Scientist: Target residue E71 catches my eye: an acidic side chain close to greasy V69, on an edge where a binder could use both charge and packing. The target is a cupin domain-containing protein from Chloroflexota, and the binder is a nanobody. Numbering runs straight along each chain, not by an antibody scheme.

Target sequence: MKPGDVIPKPWGSEHIVDLNEAYCIKYLRIRRGQRLSKQYHEQKRETMLLVRGHALLNLTDERGPRDIVMEFGEPYMVEPGTVHRIEGMSTEPAVILEVSTPELEDVVRLQDDYGR
Starting nanobody: QVQLQESGGGTVQPGGSLKLSCSAAPEIISRLKIMGWFRQAPGQEREFVAGIYLPGGIPYYADSVKGRFTISRDNAMNAVYLQMNSVKAEDTAVYYCAALKSSSSFSSANGYDYWGQGTQVTVSS

The predicted pose of the binder on its target:
Amino acid sequence: MKPGDVIPKPWGSEHIVDLNEAYCIKYLRIRRGQRLSKQYHEQKRETMLLVRGHALLNLTDERGPRDIVMEFGEPYMVEPGTVHRIEGMSTEPAVILEVSTPELEDVVRLQDDYGR
Amino acid sequence: QVQLQESGGGTVQPGGSLKLSCSAAPEIISRLKIMGWFRQAPGQEREFVAGIYLPGGIPYYADSVKGRFTISRDNAMNAVYLQMNSVKAEDTAVYYCAALKSSSSFSSANGYDYWGQGTQVTVSS
């Protein structure tokens, strides 16, 4: 993967804005009513911000599950091992800015609407 | 002190409709991000029913009521309504209005800052 790449996903797309040995910046574009897989990362640490539309962030850690209404421009940190999922709303598409450590292949999927 | 006040509970036949309302005290309204509804049947814990994110009026629903219930707010922004359609026996419960100052943990009762006293809804033949 390289800066400028746009990667199609069943739920929308990922746009790699920057990638180096220290970090990755990308936009997640979520189509109306779609959601990402329920997943965690073993090493990847990330911070996500809602920059357009509306989305829910579902988190599960040692304290149990939490459902969060993402607020425009507020940071949401996801530590390695934290189970998470982003859900788009049916009313309009959502755009999430993600800044992470560079482990792009570090994904463990627990549940996926698309059978993958 | 009463900071959330419910009304509209009662008895309704299966398949029928009922509208609940909840008003928030003026002194708390400016701090609220979410208003919503929980319900509790005898011997069970409170469960999330529906909520509305007050900035923008964005509704959220538990899967068990999606497509049957609608949450909305009035123009004054001090009140929310739960329109219950196609009700089932399983909807029988005490319905509690609840409010959050934050946008986190909206489906967990433990995090809510304010609670109403509850209003009974009974679905019976």
């Amino acid at each position: 993967m390289k800066p400028g790449d746009v990667i199609p996903k069943p739920w929308g797309s990922e746009h790699i804005v920057d990638l180096n040995e220290a970090y990755c910046i990308k936009y997640l574009r979520i189509r109306r009513g779609q959601r990402l897989s329920k997943q965690y990362h073993e090493q990847k640490r990330e911070t996500m911000l809602l920059v357009r539309g509306h989305a829910l962030l579902n988190l599960t850690d040692e304290r149990g599950p939490r459902d969060i209404v993402m607020e425009f421009g507020e940071p949401y940190m996801v530590e390695p091992g934290t189970v998470h999922r982003i859900e788009g709303m049916s009313t309009e598409p959502a755009v999430i800015l993600e800044v992470s450590t560079p482990e792009l292949e570090d994904v463990v999927r627990l549940q996926d609407d698309y059978g993958r | 002190q009463v900071q959330l006040q419910e009304s509209g509970g009662g008895t309704v036949q299966p398949g029928g409709s009922l509208k609940l309302s909840c008003s928030a005290a003026p002194e708390i309204i400016s701090r609220l991000k979410i208003m919503g509804w929980f319900r509790q049947a005898p011997g069970q814990e409170r469960e999330f029913v529906a909520g509305i994110y007050l900035p923008g009026g964005i509704p959220y629903y538990a899967d068990s009521v999606k497509g049957r219930f609608t949450i909305s707010r009035d123009n004054a922004m001090n009140a929310v309504y739960l329109q219950m359609n196609s009700v089932k026996a399983e909807d029988t419960a005490v319905y509690y209005c609840a409010a959050l100052k934050s946008s986190s943990s909206f489906s967990s009762a433990n995090g809510y800052d304010y609670w109403g006293q509850g209003t009974q809804v009974t679905v019976s033949s």

How does the starting design meet that edge?

Colleague: Bear in mind that none of these binders has been made or tested; the structures and the binding effects alike are computed. In the model, binder K33 in CDR1 forms a salt bridge with target E71. From CDR2, binder Y53 packs on target V69 and E71, I58 on H54 and M89, and Y60 on L56, V69 and M89. CDR3 lies along target residues 67 to 69: binder S103 bonds to V69 and E71, S105 and S107 reach D67, and F106 covers L56, D67, I68 and V69.

Scientist: Start with F106 in CDR3, then. What does F106R do?

Colleague: It is a far poorer predicted binder, so the starting design remains the incumbent. F106 packs on four target residues and its backbone hydrogen-bonds to the backbone of D67. With R106 the model finds no placement it can trust, so there are no new contacts to read. Probably a charged side chain is a poor substitute for a greasy one against target L56, I68 and V69.

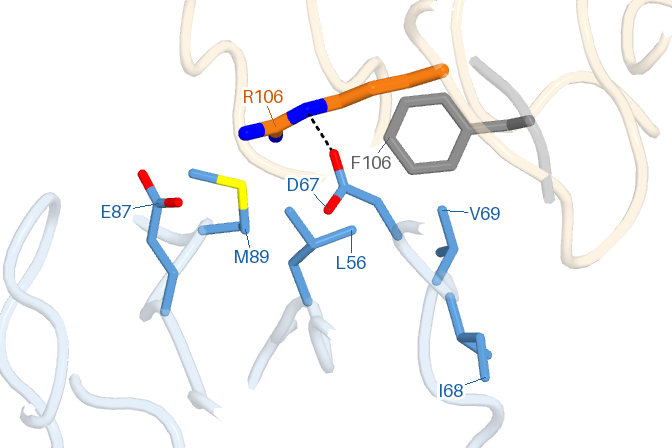
F106R in close-up, with the old side chain gray, the new one orange and target residues L56, D67, I68, V69, E87 and M89 blue. Each close-up shows one of several predicted models, with close polar atoms joined by dashes; the text follows the consensus of the predictions, so the two can differ.

Scientist: And S103F, also in CDR3, facing target V69 and E71?

Colleague: Again the variant is a far poorer predicted binder, and the incumbent stays. S103 pairs backbone to backbone with target V69, while its side chain hydrogen-bonds to V69's backbone and to E71. F103 has no reliable modelled pose. The likely problem is size: a large ring replaces a very small side chain.

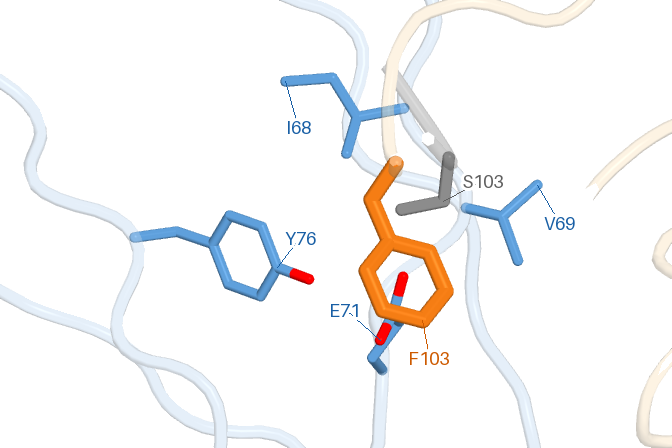
S103F laid onto the earlier design's pose, near target residues I68, V69, E71 and Y76.

Scientist: What about two lysines side by side, S105K/F106K?

Colleague: That pair makes a far poorer predicted binder and is not carried forward. Before the change, the backbones of S105 and F106 both hydrogen-bond to target D67, and F106 adds its packing. Neither lysine gets a dependable placement. Losing the greasy side chain at 106 may contribute, as in F106R, but the two mutations can't be separated here.

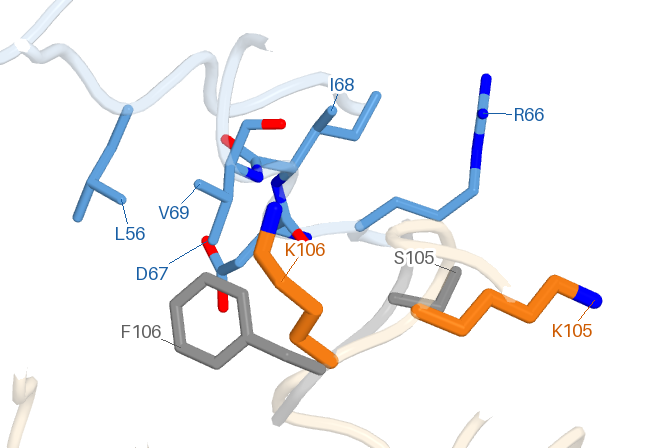
S105K/F106K laid onto the earlier design's pose, near target residues L56, R66, D67, I68 and V69.

Scientist: Now F106L, which keeps the position greasy but drops the ring.

Colleague: This variant is a far better predicted binder and becomes the incumbent. L106 still packs on target L56, D67 and V69 and keeps its backbone bond to D67, but it loses I68. Elsewhere, binder Y53 gains a hydrogen bond to target E71, while S105 loses its backbone bond to D67. The contact list doesn't account for so large a gain; a smaller greasy side chain may simply fit better.

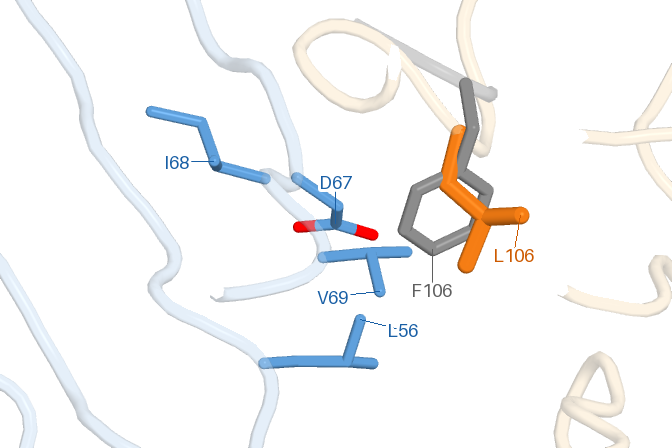
F106L in close-up, with target residues L56, D67, I68 and V69.

Scientist: Over in CDR2, Y60 touches target L56, V69 and M89. What happens with Y60W?

Colleague: A far poorer predicted binder results, and the F106L design stays the incumbent. W60 has no trustworthy pose, so its contacts can't be compared with Y60's. Tryptophan is also aromatic, and larger, but the contacts give no clear reason for the drop.

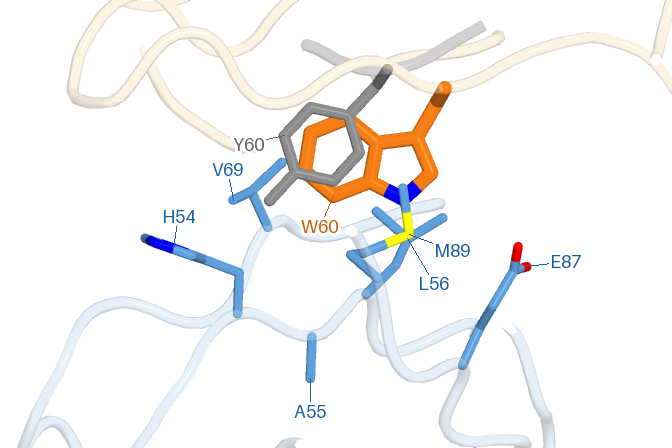
Y60W in close-up, with target residues H54, A55, L56, V69, E87 and M89.

Scientist: Back at 106, does L106Y restore something useful by bringing back a ring, this time with a hydroxyl?

Colleague: The variant is a poorer predicted binder, though not drastically so, and L106 stays. Y106 actually touches more: it packs on target L56, D67, I68 and V69, hydrogen-bonds to target N58 and keeps the backbone bond to D67. Binder D63 and K66 also gain salt bridges, to target R35 and E87, and binder I58 packs on M89. Against that, binder Y53 loses both its packing on and its hydrogen bond to target E71. That loss may matter, but a longer contact list clearly doesn't guarantee a better prediction.

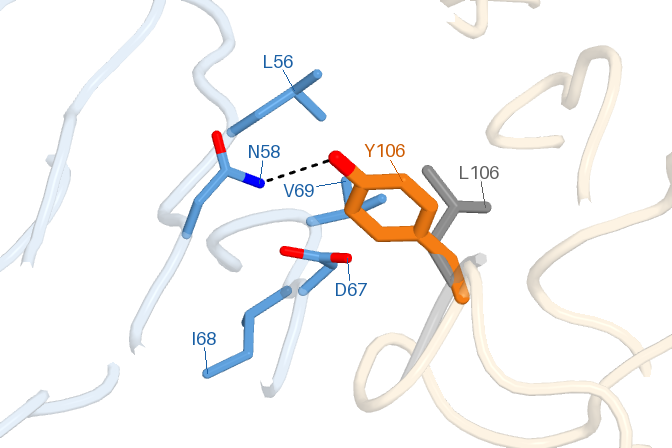
L106Y in close-up, with target residues L56, N58, D67, I68 and V69.

Scientist: Position 103 again, with S103Y. Tyrosine at least has a hydroxyl, like serine.

Colleague: It is predicted to be a far poorer binder, so S103 remains. The model can't place Y103 with any confidence. Since F103 and Y103 fare alike, bulk seems the likelier problem than the lack of a hydroxyl.

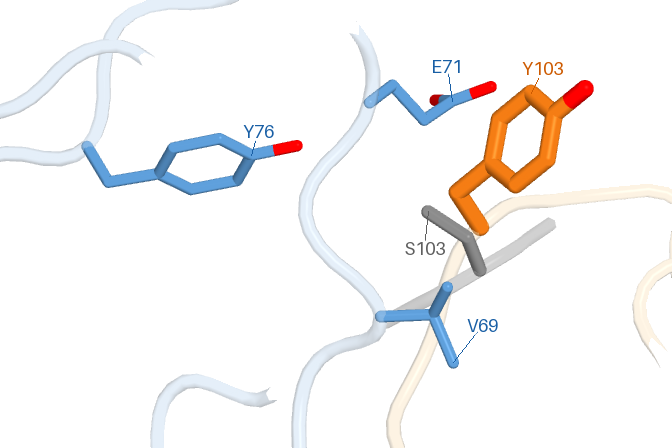
S103Y laid onto the earlier design's pose, near target residues V69, E71 and Y76.

Scientist: Then S103T, which adds only a methyl group?

Colleague: That one is a better predicted binder, and S103T joins F106L in the incumbent. T103 keeps the backbone pairing with target V69, the side-chain bond to V69's backbone, and the packing on V69 and E71. It gives up the hydrogen bond to E71, while binder I34 in CDR1 now packs on V69. A small side chain that is both polar and slightly greasy plausibly suits this spot.

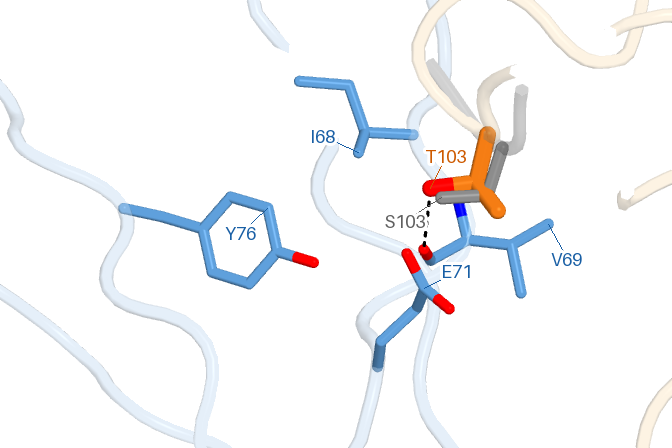
S103T in close-up, with target residues I68, V69, E71 and Y76.

Scientist: How does I58V fare, a slight trim in CDR2?

Colleague: It's a near tie, and I58 is kept. Both side chains pack on target H54, and they are similar in size and greasiness, which probably explains why so little changes.

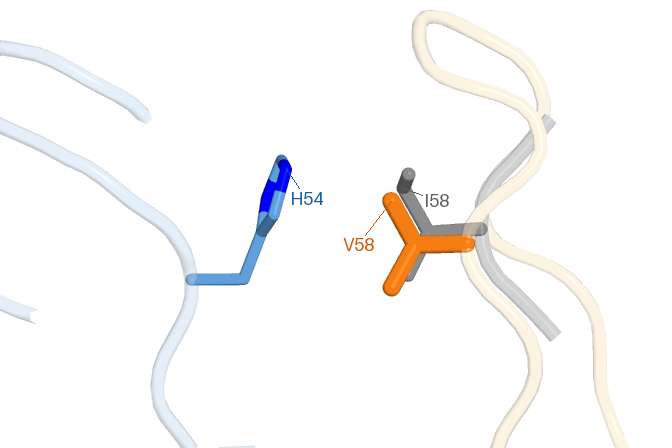
I58V in close-up, with target residue H54.

Scientist: S107N, beside target D67?

Colleague: As a predicted binder, it is level with the incumbent, so S107 stays. S107 hydrogen-bonds to D67; N107 does too, and adds a bond to D67's backbone and some packing. Both are polar and uncharged, and the extra contacts bring no visible benefit.

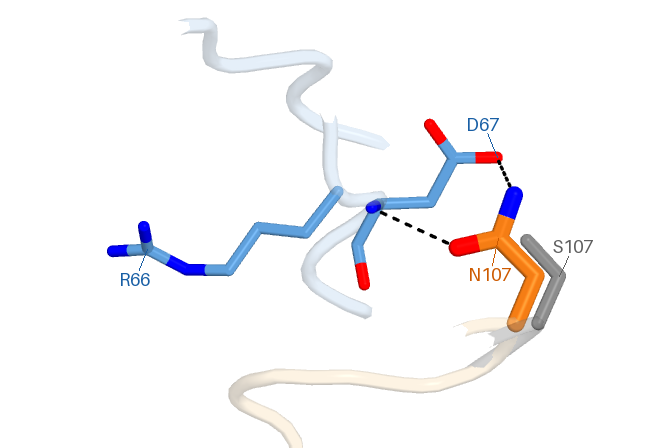
S107N in close-up, with target residues R66 and D67.

Scientist: Next, a double mutation, Y53K/L106Y.

Colleague: This is a far poorer predicted binder, and neither mutation is kept. Y53 had been packing on target V69 and E71 and hydrogen-bonding to E71, with L106 on L56, D67 and V69. Neither replacement has a reliable pose. L106Y alone was poorer in an earlier background, so Y53K may add to the harm, but this pair can't prove it.

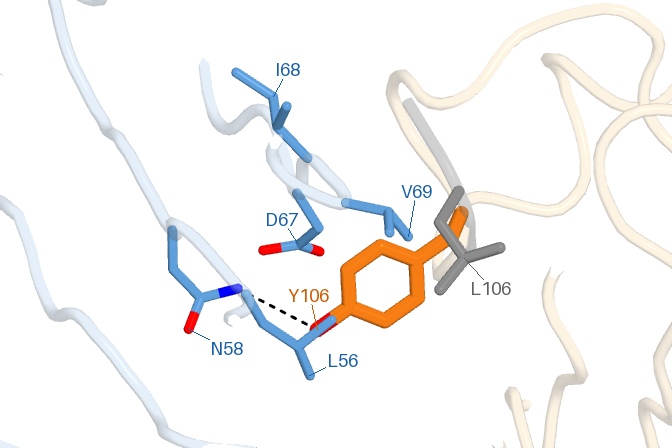
The L106Y part of Y53K/L106Y, with target residues L56, N58, D67, I68 and V69.

Scientist: And Y60W/S107T, which puts tryptophan at 60 in the current background?

Colleague: Together they give a better predicted binder, and both are carried forward. Y60 packed on target L56, V69 and M89; W60 packs on L56, E87 and M89. T107 keeps the hydrogen bond to D67 and also packs on it. Binder Y53 now reaches H54, and I58 reaches M89. Y60W alone did badly before S103T was in place, so the change may owe something to S107T, to S103T or to both; nothing here isolates it.

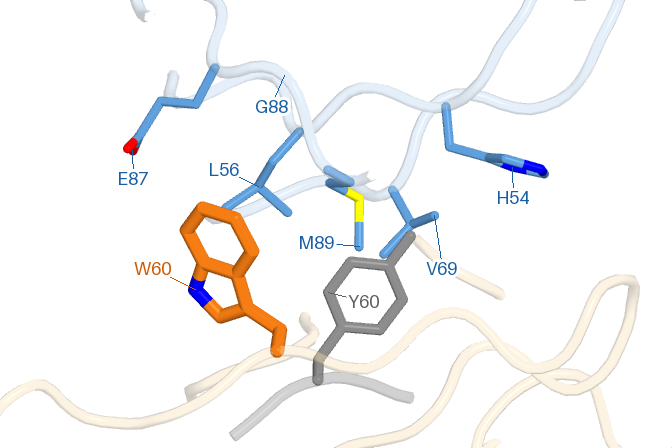
The Y60W part of Y60W/S107T, with target residues H54, L56, V69, E87, G88 and M89.

Scientist: What does Y53L do to the CDR2 contact with target H54 and V69?

Colleague: It makes a far poorer predicted binder, so Y53 stays. L53 keeps V69 and picks up M89 but loses H54. Binder K33 no longer packs on target E71, though T103 gains a hydrogen bond to it. The loss of the aromatic ring is a plausible cause.

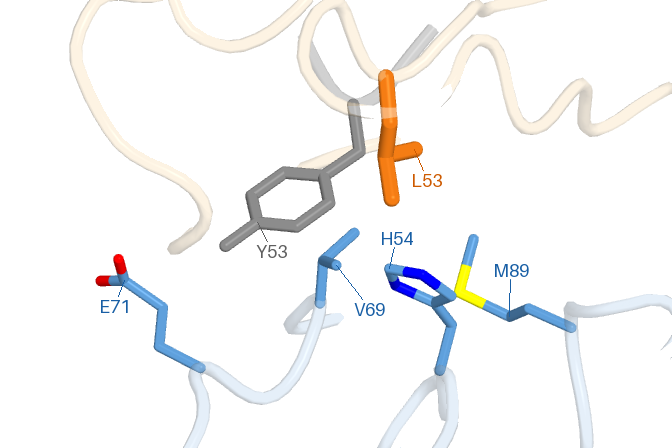
Y53L in close-up, with target residues H54, V69, E71 and M89.

Scientist: Does I58V behave differently now that the neighbors have changed?

Colleague: No, the two are still about equal as predicted binders, and I58 is retained. I58 packs on target H54, M89 and S90; V58 loses only S90. The slightly smaller greasy side chain seems to do much the same job.

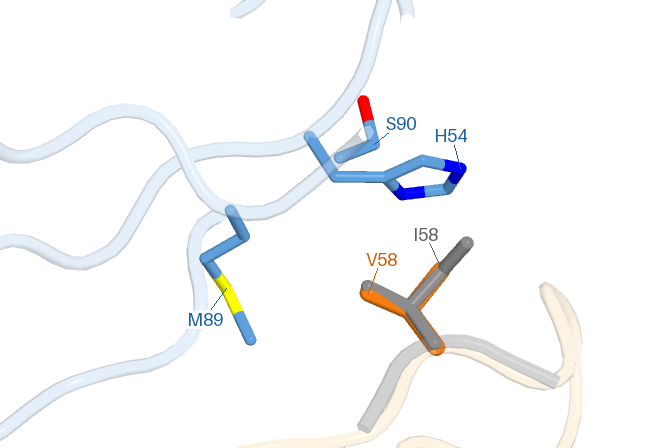
I58V in close-up, with target residues H54, M89 and S90.

Scientist: S104D puts an acid near target R66. Does it help?

Colleague: There is no real change in predicted binding, and S104 stays. Both S104 and D104 make only marginal contact with target R66, D67 and I68. With so little contact, the added charge probably has little to act on.

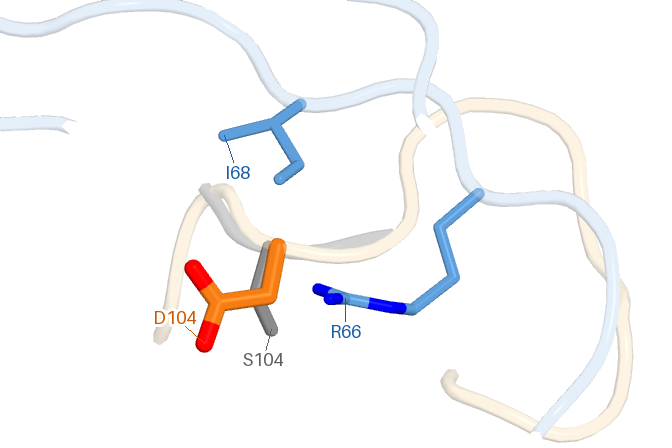
S104D in close-up, with target residues R66 and I68.

Scientist: So which design stands at the end?

Colleague: The one carrying F106L, S103T, Y60W and S107T, a far better predicted binder than the starting design.

Final nanobody: QVQLQESGGGTVQPGGSLKLSCSAAPEIISRLKIMGWFRQAPGQEREFVAGIYLPGGIPWYADSVKGRFTISRDNAMNAVYLQMNSVKAEDTAVYYCAALKSTSSLTSANGYDYWGQGTQVTVSS

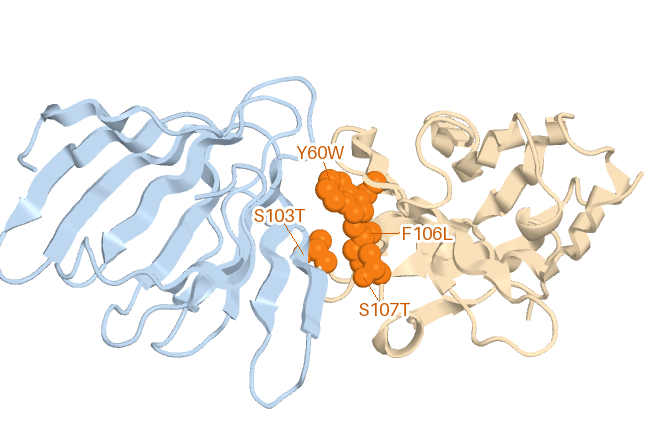
The whole final complex, with the target pale blue, the binder pale orange and the side chains that differ from the start as orange spheres.

Scientist: What does this target want from a binder, then?

Colleague: The predictions favor a greasy, ring-free side chain at binder 106, against target L56 and V69: leucine beats phenylalanine and tyrosine, and arginine does badly. At 103, beside V69 and E71, they favor something small with a hydroxyl, threonine over serine, and no bulky ring. Y53 looks worth keeping as an aromatic, since leucine costs a lot; lysine was seen only in a pair.

At 58, isoleucine and valine serve equally well near H54. At 107, a small polar residue suits D67, with serine and asparagine about equal. Tryptophan at 60 is favored only alongside T107 and T103, so treat it as dependent on context. K33 keeps its salt bridge with E71 in the final model, a sensible match of charges, though no variant tests it. Above all, avoid judging by the number of contacts: L106Y gains several and is still predicted to bind less well.